The binder, an antibody Fv, covers a patch of helices on bacterial large ribosomal subunit protein uL22, along with the neighbouring loops and strands. This surface mixes exposed hydrophobic side chains with charged and polar ones.

Target sequence: MEARAVKKYIKSSPRKMRLVVDLIRNKRVDEAIAILKFSKRKTSKVIENTLLSAYSNLINKLDTGRIAQNEVLIKEAFVDGGPVLKRLLPAPQGRAFRIRKRTSHLTLVVETLMNEEEQAPTSPATGGEVTADEENETKN

Starting Fv: VH: QVQLVQSGAEVKKPGASVKVSCKAFGYTFTYSDLHWVRQAPGQGLEWVGWIMPLLGFTRYAQKFQGRVTMTRDTSISTAYMELSRLRSDDTAVYYCARKSYSDSLYGLDYWGQGTMVTVSS VL: DIQMTQSPSSVSASVGDRVTIACQASQSIRNFLNWYQQRPGKAPQLLIYKANNLHSGVPSRFSGSGSGTDFTLTINSLQPEDFATYYCQQDVNDPFTFGGGTKLEIK

Predicted structure:
Amino acid sequence: MEARAVKKYIKSSPRKMRLVVDLIRNKRVDEAIAILKFSKRKTSKVIENTLLSAYSNLINKLDTGRIAQNEVLIKEAFVDGGPVLKRLLPAPQGRAFRIRKRTSHLTLVVETLMNEEEQAPTSPATGGEVTADEENETKN
Amino acid sequence: QVQLVQSGAEVKKPGASVKVSCKAFGYTFTYSDLHWVRQAPGQGLEWVGWIMPLLGFTRYAQKFQGRVTMTRDTSISTAYMELSRLRSDDTAVYYCARKSYSDSLYGLDYWGQGTMVTVSS
Amino acid sequence: DIQMTQSPSSVSASVGDRVTIACQASQSIRNFLNWYQQRPGKAPQLLIYKANNLHSGVPSRFSGSGSGTDFTLTINSLQPEDFATYYCQQDVNDPFTFGGGTKLEIK
């Protein structure tokens, strides 16, 4: 079971976004939120909110209600470039000058760590078996 | 080529502290989490904690909470583990190990050579 | 904490034998299980990640299987360099615990 969230038109460059997004890829949601709250980077709040949206979307797909954040894995986390915003600032003597602002699109995909088939009880593992590599060994 | 080089062996008295270093080569230090794992003589592997070098974010096993501090200096690609209030049962080889950076992102793919810490009266 | 139990603690085998080593988790870890090899006096080396994926440079005689709570490492056609201690490790939740190890000795 998986769910996604996308946040478009983030006013931060893809390079700046990836610095933080790469830290949370393949983390559990609870751990990722702790990392994002610990980070002092401006983009962390946007990433955190998008992550919580993905987690909420996953909960909405589950009939039985709730799944803990430590049971949810961030499967995919990536940033695409968005439109470049052009800004004009006035200058002395009336001539304007241009600045360019890069934007980003963030995609987060979360999935459950546990699936329903894996919860069945299992027999204790056995080990230490030493066998010949082929069945014909038994023809000694 | 990825390499983790640790500081040399240490002998300490009970109650002292030790600080082990781990210098990274051959990859961008801030791109991977770094784990610390110890092994008492003749015993198995015991996970101590990890640090994210970019932010300095850390997590520790409950057993070591309050006695271990993991830090790093990104300017020299070096991580540190400090263990305080040493006891004789802290005698072990301490390893740093890199979390896999590849698409797998699982497993500790490169290990330091280990640092023997001996705690004796 | 997720506890990892390996069995047996040691096994004796000859070159060319097939050996299996078991690892059991105290709760489901799906396929987030790693295997490491440690030769005497050396640091551990990653063999297998996510239950059944061989790490780069690991010989194909090694294989992993299992999911949920029960996992197996298999060494087909044992070689002299395979006499070492093997550890499993869960890769789901901190503390990222290891099994107690299985020492593979020459018979």

Every verdict on binding here comes from a prediction, as does every structure, and nothing is measured. Residues are numbered sequentially along each chain, not by an antibody scheme. Each trial is compared with the best design so far, the incumbent.

## Trial 1: light-chain Arg30

According to the prediction, changing light-chain arginine 30 to serine makes the binder far worse at holding the target. This CDR-L1 arginine hydrogen-bonds to the backbone of target Thr112 and Leu113 and lies against Leu113 and Met114. The variant has no reliable pose, but serine is probably too short to do either job. The starting design remains the incumbent.

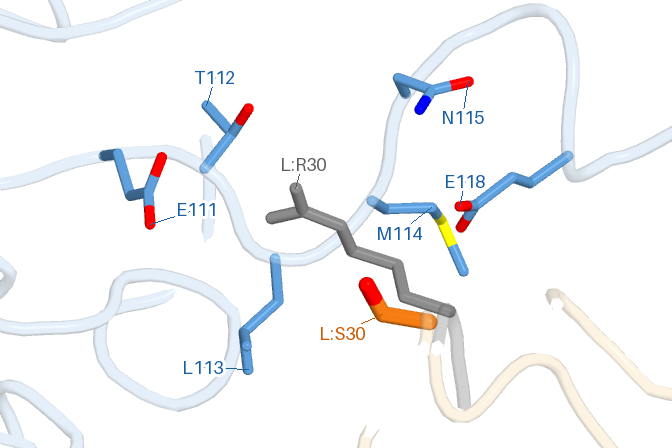
Light-chain arginine 30 (gray) to serine (orange), overlaid on the earlier pose, with target residues including Thr112, Leu113 and Met114 in blue. The close-ups each come from a single predicted structure, whose polar contacts are dashed; the text counts only contacts that most of the models share.

## Trial 2: heavy-chain Asp33

Think of heavy-chain aspartate 33 to threonine as a large downgrade to predicted binding. Asp33, in CDR-H1, forms a salt bridge with target Lys27, and the threonine version cannot be placed with confidence. A neutral hydroxyl is a poor substitute for a carboxylate beside a lysine, so the lost charge pair is the likely cause. Aspartate stays.

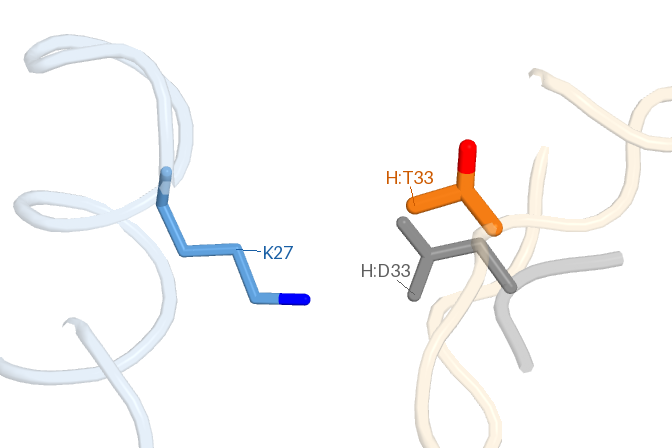
Heavy-chain aspartate 33 to threonine, with target Lys27.

## Trial 3: heavy-chain Phe57

When it comes to heavy-chain phenylalanine 57 to isoleucine, computed binding gets much worse. The CDR-H2 ring rests on a helical patch made of target Ala34, Ile35 and Phe38. No dependable complex emerges with isoleucine. It is hydrophobic too, which suggests that the patch needs the breadth of a flat ring. The change is dropped.

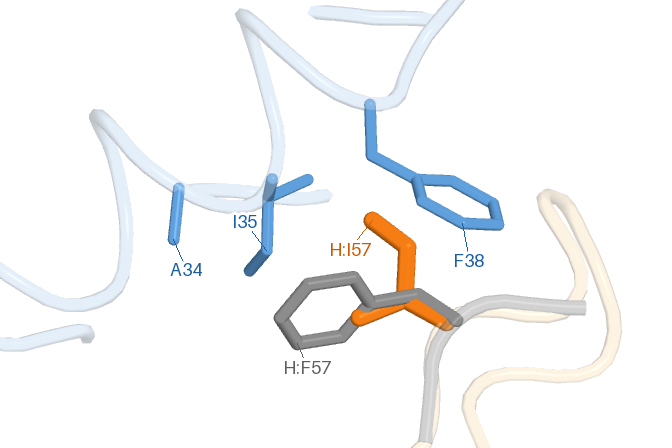
Heavy-chain phenylalanine 57 to isoleucine, overlaid on the earlier pose, with target Ala34, Ile35 and Phe38.

## Trial 4: heavy-chain Met52

Following the change of heavy-chain methionine 52 to phenylalanine, modelled binding is sharply reduced. Met52, also in CDR-H2, nestles against target Leu23 and Ile35, whereas the variant's placement is uncertain. Methionine can bend to fit between aliphatic side chains, and a rigid, wider ring plausibly cannot. The incumbent keeps methionine.

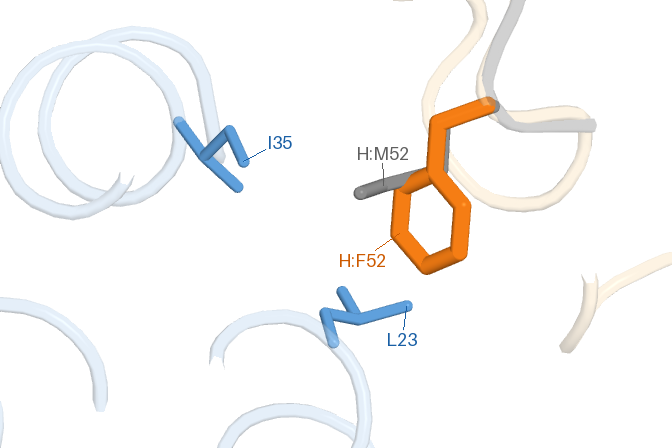
Heavy-chain methionine 52 to phenylalanine, overlaid on the earlier pose, with target Leu23 and Ile35.

## Trial 5: heavy-chain Ser104

The change is heavy-chain serine 104 to tyrosine, and the predicted outcome for binding is a decline. This CDR-H3 serine only grazes target Asn26, and the variant gives no trustworthy pose, so the contacts explain little. The loop may simply lack room for a large ring here. Serine is retained.

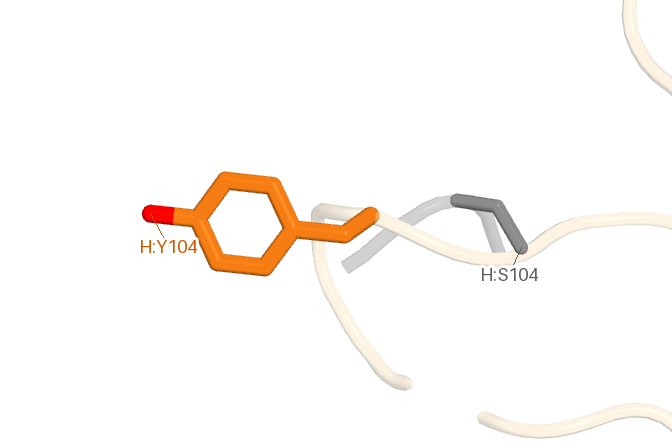
Heavy-chain serine 104 to tyrosine, with no target residue near enough to show.

## Trial 6: heavy-chain Tyr106

With heavy-chain tyrosine 106 changed to tryptophan, the modelled interaction is reinforced. The CDR-H3 tyrosine only brushes target Asn26 and Leu73, while tryptophan settles against Asn26. Its larger ring system probably reaches this loop better and offers a broad face for packing.

Elsewhere, light-chain Arg30 gains a salt bridge with target Glu111, so part of the benefit may be indirect. The Trp106 design becomes the incumbent.

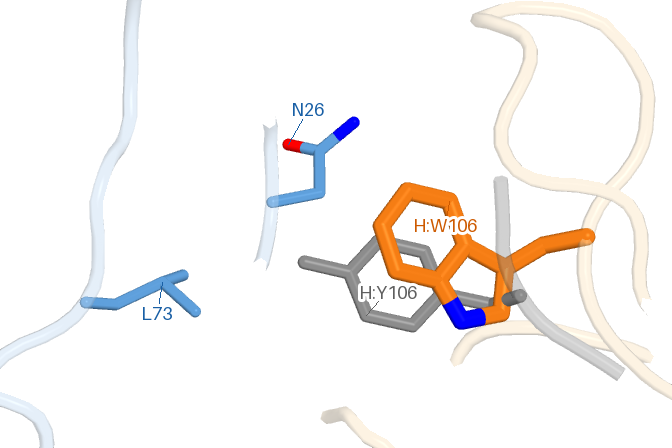
Heavy-chain tyrosine 106 to tryptophan, with target Asn26 and Leu73.

## Trial 7: heavy-chain Trp106

The prediction is that heavy-chain tryptophan 106 to glycine leaves the binder worse at holding the target. The packing on target Asn26 disappears, glycine makes no lasting contact, and the pose shifts. Heavy-chain Tyr101 also loses a backbone hydrogen bond to target Asn26, although it now leans on target Leu23.

With both tyrosine and glycine ranking below tryptophan, the simplest reading is that this position rewards a side chain large enough to cover Asn26. Trp106 stays.

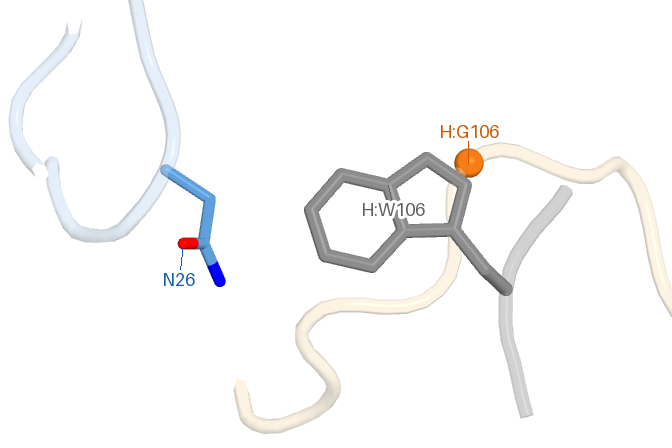
Heavy-chain tryptophan 106 to glycine, with target Asn26.

## Trial 8: heavy-chain Gly56

Count heavy-chain glycine 56 to alanine as a downgrade to expected binding. Either residue only skims target Phe38, so direct contacts do not account for the result, but the pose moves. Glycine allows backbone angles that alanine disfavors, and CDR-H2 may need these to present the flanking Leu55 and Phe57. The incumbent keeps glycine.

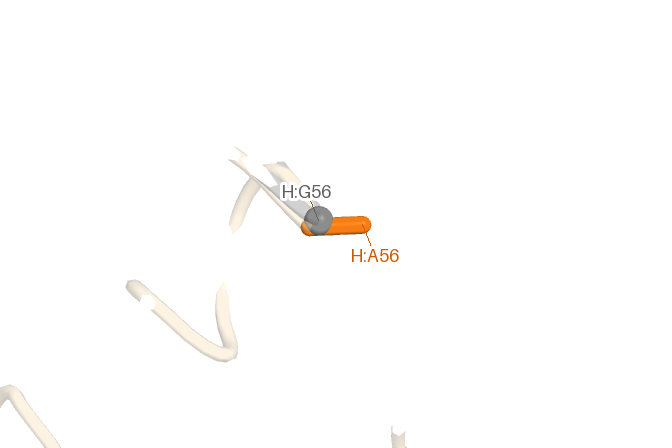
Heavy-chain glycine 56 to alanine, with the earlier binder overlaid on the new pose and no target residue near enough to show.

## Trial 9: heavy-chain Tyr31

As for heavy-chain tyrosine 31 to arginine, predicted binding gets better. Neither side chain at this CDR-H1 position holds a consistent contact with the target in this comparison, so the contacts leave the gain unexplained. A long, positively charged side chain could help through longer-range electrostatics, but that is conjecture. Arg31 joins Trp106 in the new incumbent.

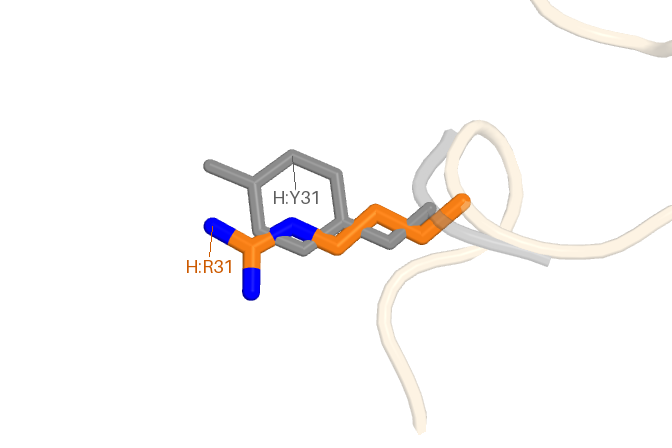
Heavy-chain tyrosine 31 to arginine, with no target residue close enough to appear.

## Trial 10: light-chain Arg30

After light-chain arginine 30 is changed to threonine, computed binding is greatly reduced. In the incumbent, the arginine pairs with target Glu111 and lies along Leu113, while the threonine variant finds no convincing pose. Like serine, threonine is short and neutral. Together they suggest that a polar group alone cannot replace arginine's reach and charge. Arginine stays.

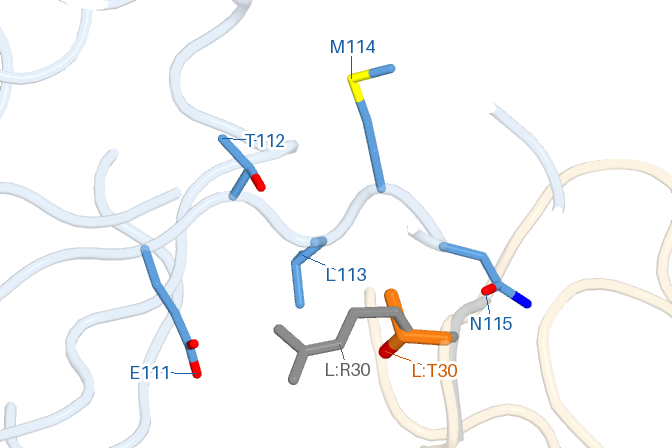
Light-chain arginine 30 to threonine, overlaid on the earlier pose, with target residues including Glu111, Thr112 and Leu113.

## Trial 11: heavy-chain Arg59

Here the change is heavy-chain arginine 59 to tyrosine, and the result is a steep decline in predicted binding. This CDR-H2 arginine makes only glancing contact with target Asp30, Glu31 and Ala34, and the variant cannot be positioned reliably. Such light contact hardly explains so large a loss, though a positive charge beside acidic residues may help even without tight packing. The change is not kept.

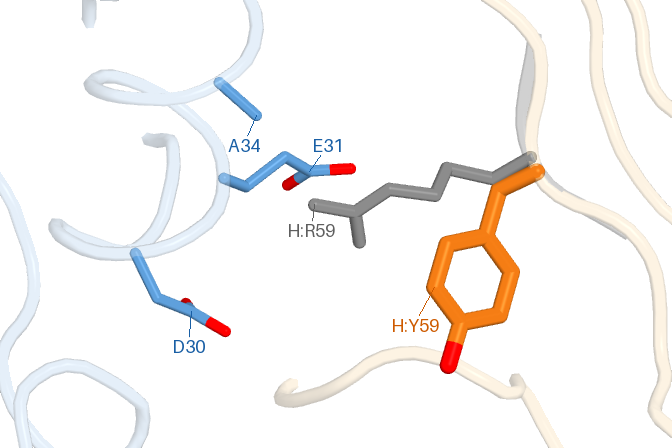
Heavy-chain arginine 59 to tyrosine, overlaid on the earlier pose, with target Asp30, Glu31 and Ala34.

## Trial 12: heavy-chain Leu54

Owing to the change of heavy-chain leucine 54 to tyrosine, the predicted interaction is strengthened. Leucine at this CDR-H2 position sits against target Leu23. Tyrosine preserves that contact and also reaches target Arg41, both packing against it and hydrogen-bonding to it.

A nonpolar ring with a polar tip seems well suited to this spot, where hydrophobic surface meets a charged loop residue. Tyr54 is carried into the incumbent.

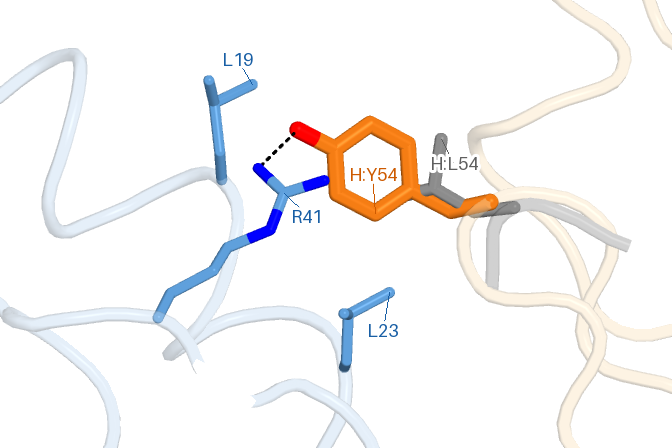
Heavy-chain leucine 54 to tyrosine, with target Leu19, Leu23 and Arg41.

## Trial 13: light-chain Ser28

By the prediction, light-chain serine 28 to aspartate makes the binder much worse at holding the target. The CDR-L1 serine scarcely meets target Asn115, and no credible pose is available for the variant, so the cause is unclear. A new negative charge might be repelled by target Glu111 or Glu116, or might divert light-chain Arg30. Serine remains.

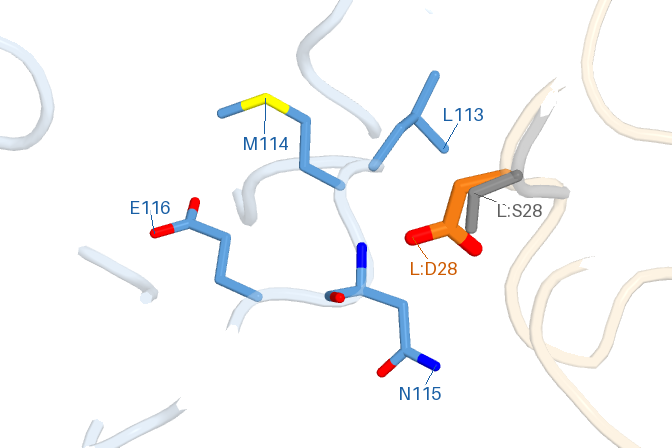
Light-chain serine 28 to aspartate, overlaid on the earlier pose, with target Leu113, Met114, Asn115 and Glu116.

## Trial 14: heavy-chain Phe57

Think of heavy-chain phenylalanine 57 to tyrosine as a major downgrade to modelled binding. Phenylalanine still covers target Ala34, Ile35 and Phe38 in the incumbent, and adding a hydroxyl leaves the complex without a dependable pose. That group may clash, or be buried without a partner. Taken with the isoleucine result, this suggests the patch prefers a ring that is wholly nonpolar. Phe57 stays.

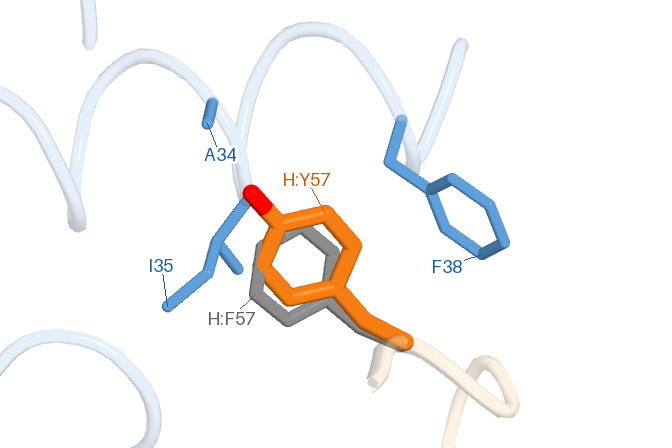
Heavy-chain phenylalanine 57 to tyrosine, overlaid on the earlier pose, with target Ala34, Ile35 and Phe38.

## The resulting design

The best design is the one from trial 12, which carries heavy-chain tyrosine 31 to arginine, leucine 54 to tyrosine and tyrosine 106 to tryptophan. Its predicted binding is far better than that of the start, although the modelled interface is only moderately confident.

Its sequence: VH: QVQLVQSGAEVKKPGASVKVSCKAFGYTFTRSDLHWVRQAPGQGLEWVGWIMPYLGFTRYAQKFQGRVTMTRDTSISTAYMELSRLRSDDTAVYYCARKSYSDSLWGLDYWGQGTMVTVSS VL: DIQMTQSPSSVSASVGDRVTIACQASQSIRNFLNWYQQRPGKAPQLLIYKANNLHSGVPSRFSGSGSGTDFTLTINSLQPEDFATYYCQQDVNDPFTFGGGTKLEIK

In this model, heavy-chain Arg31 forms a salt bridge with target Asp22 and hydrogen-bonds to the backbone of Leu19, while heavy-chain Arg59 pairs with target Glu31. These contacts may help explain trials 9 and 11, though they are not established in those comparisons.

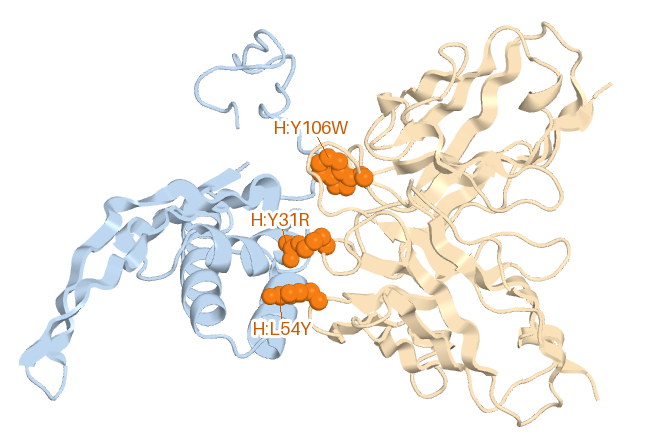
The final complex, with the target in pale blue, the binder in pale orange and the side chains that differ from the start as orange spheres.

## What this target wants

The predictions favor a closely fitted hydrophobic CDR-H2 over target Leu23, Ala34, Ile35 and Phe38. On the heavy chain, that means flexible Met52, aliphatic Leu55 and a plain phenyl ring at 57, with glycine at 56. They also favor large aromatics where there is something to reach: heavy-chain Tyr54 for target Arg41, and heavy-chain Trp106 for target Asn26.

Around this core they favor complementary charges. Heavy-chain Asp33, Arg31 and Arg59 face target Lys27, Asp22 and Glu31 respectively, and light-chain Arg30 supplies both charge for target Glu111 and length to lie along Leu113.

The changes to avoid, on these predictions, are short neutral residues at light-chain 30, aspartate at light-chain 28, loss of charge at heavy-chain 33 or 59, and extra bulk at heavy-chain 52, 56 or 104. Even a conservative swap at heavy-chain 57 is costly, and a residue that makes little contact is not necessarily free to change.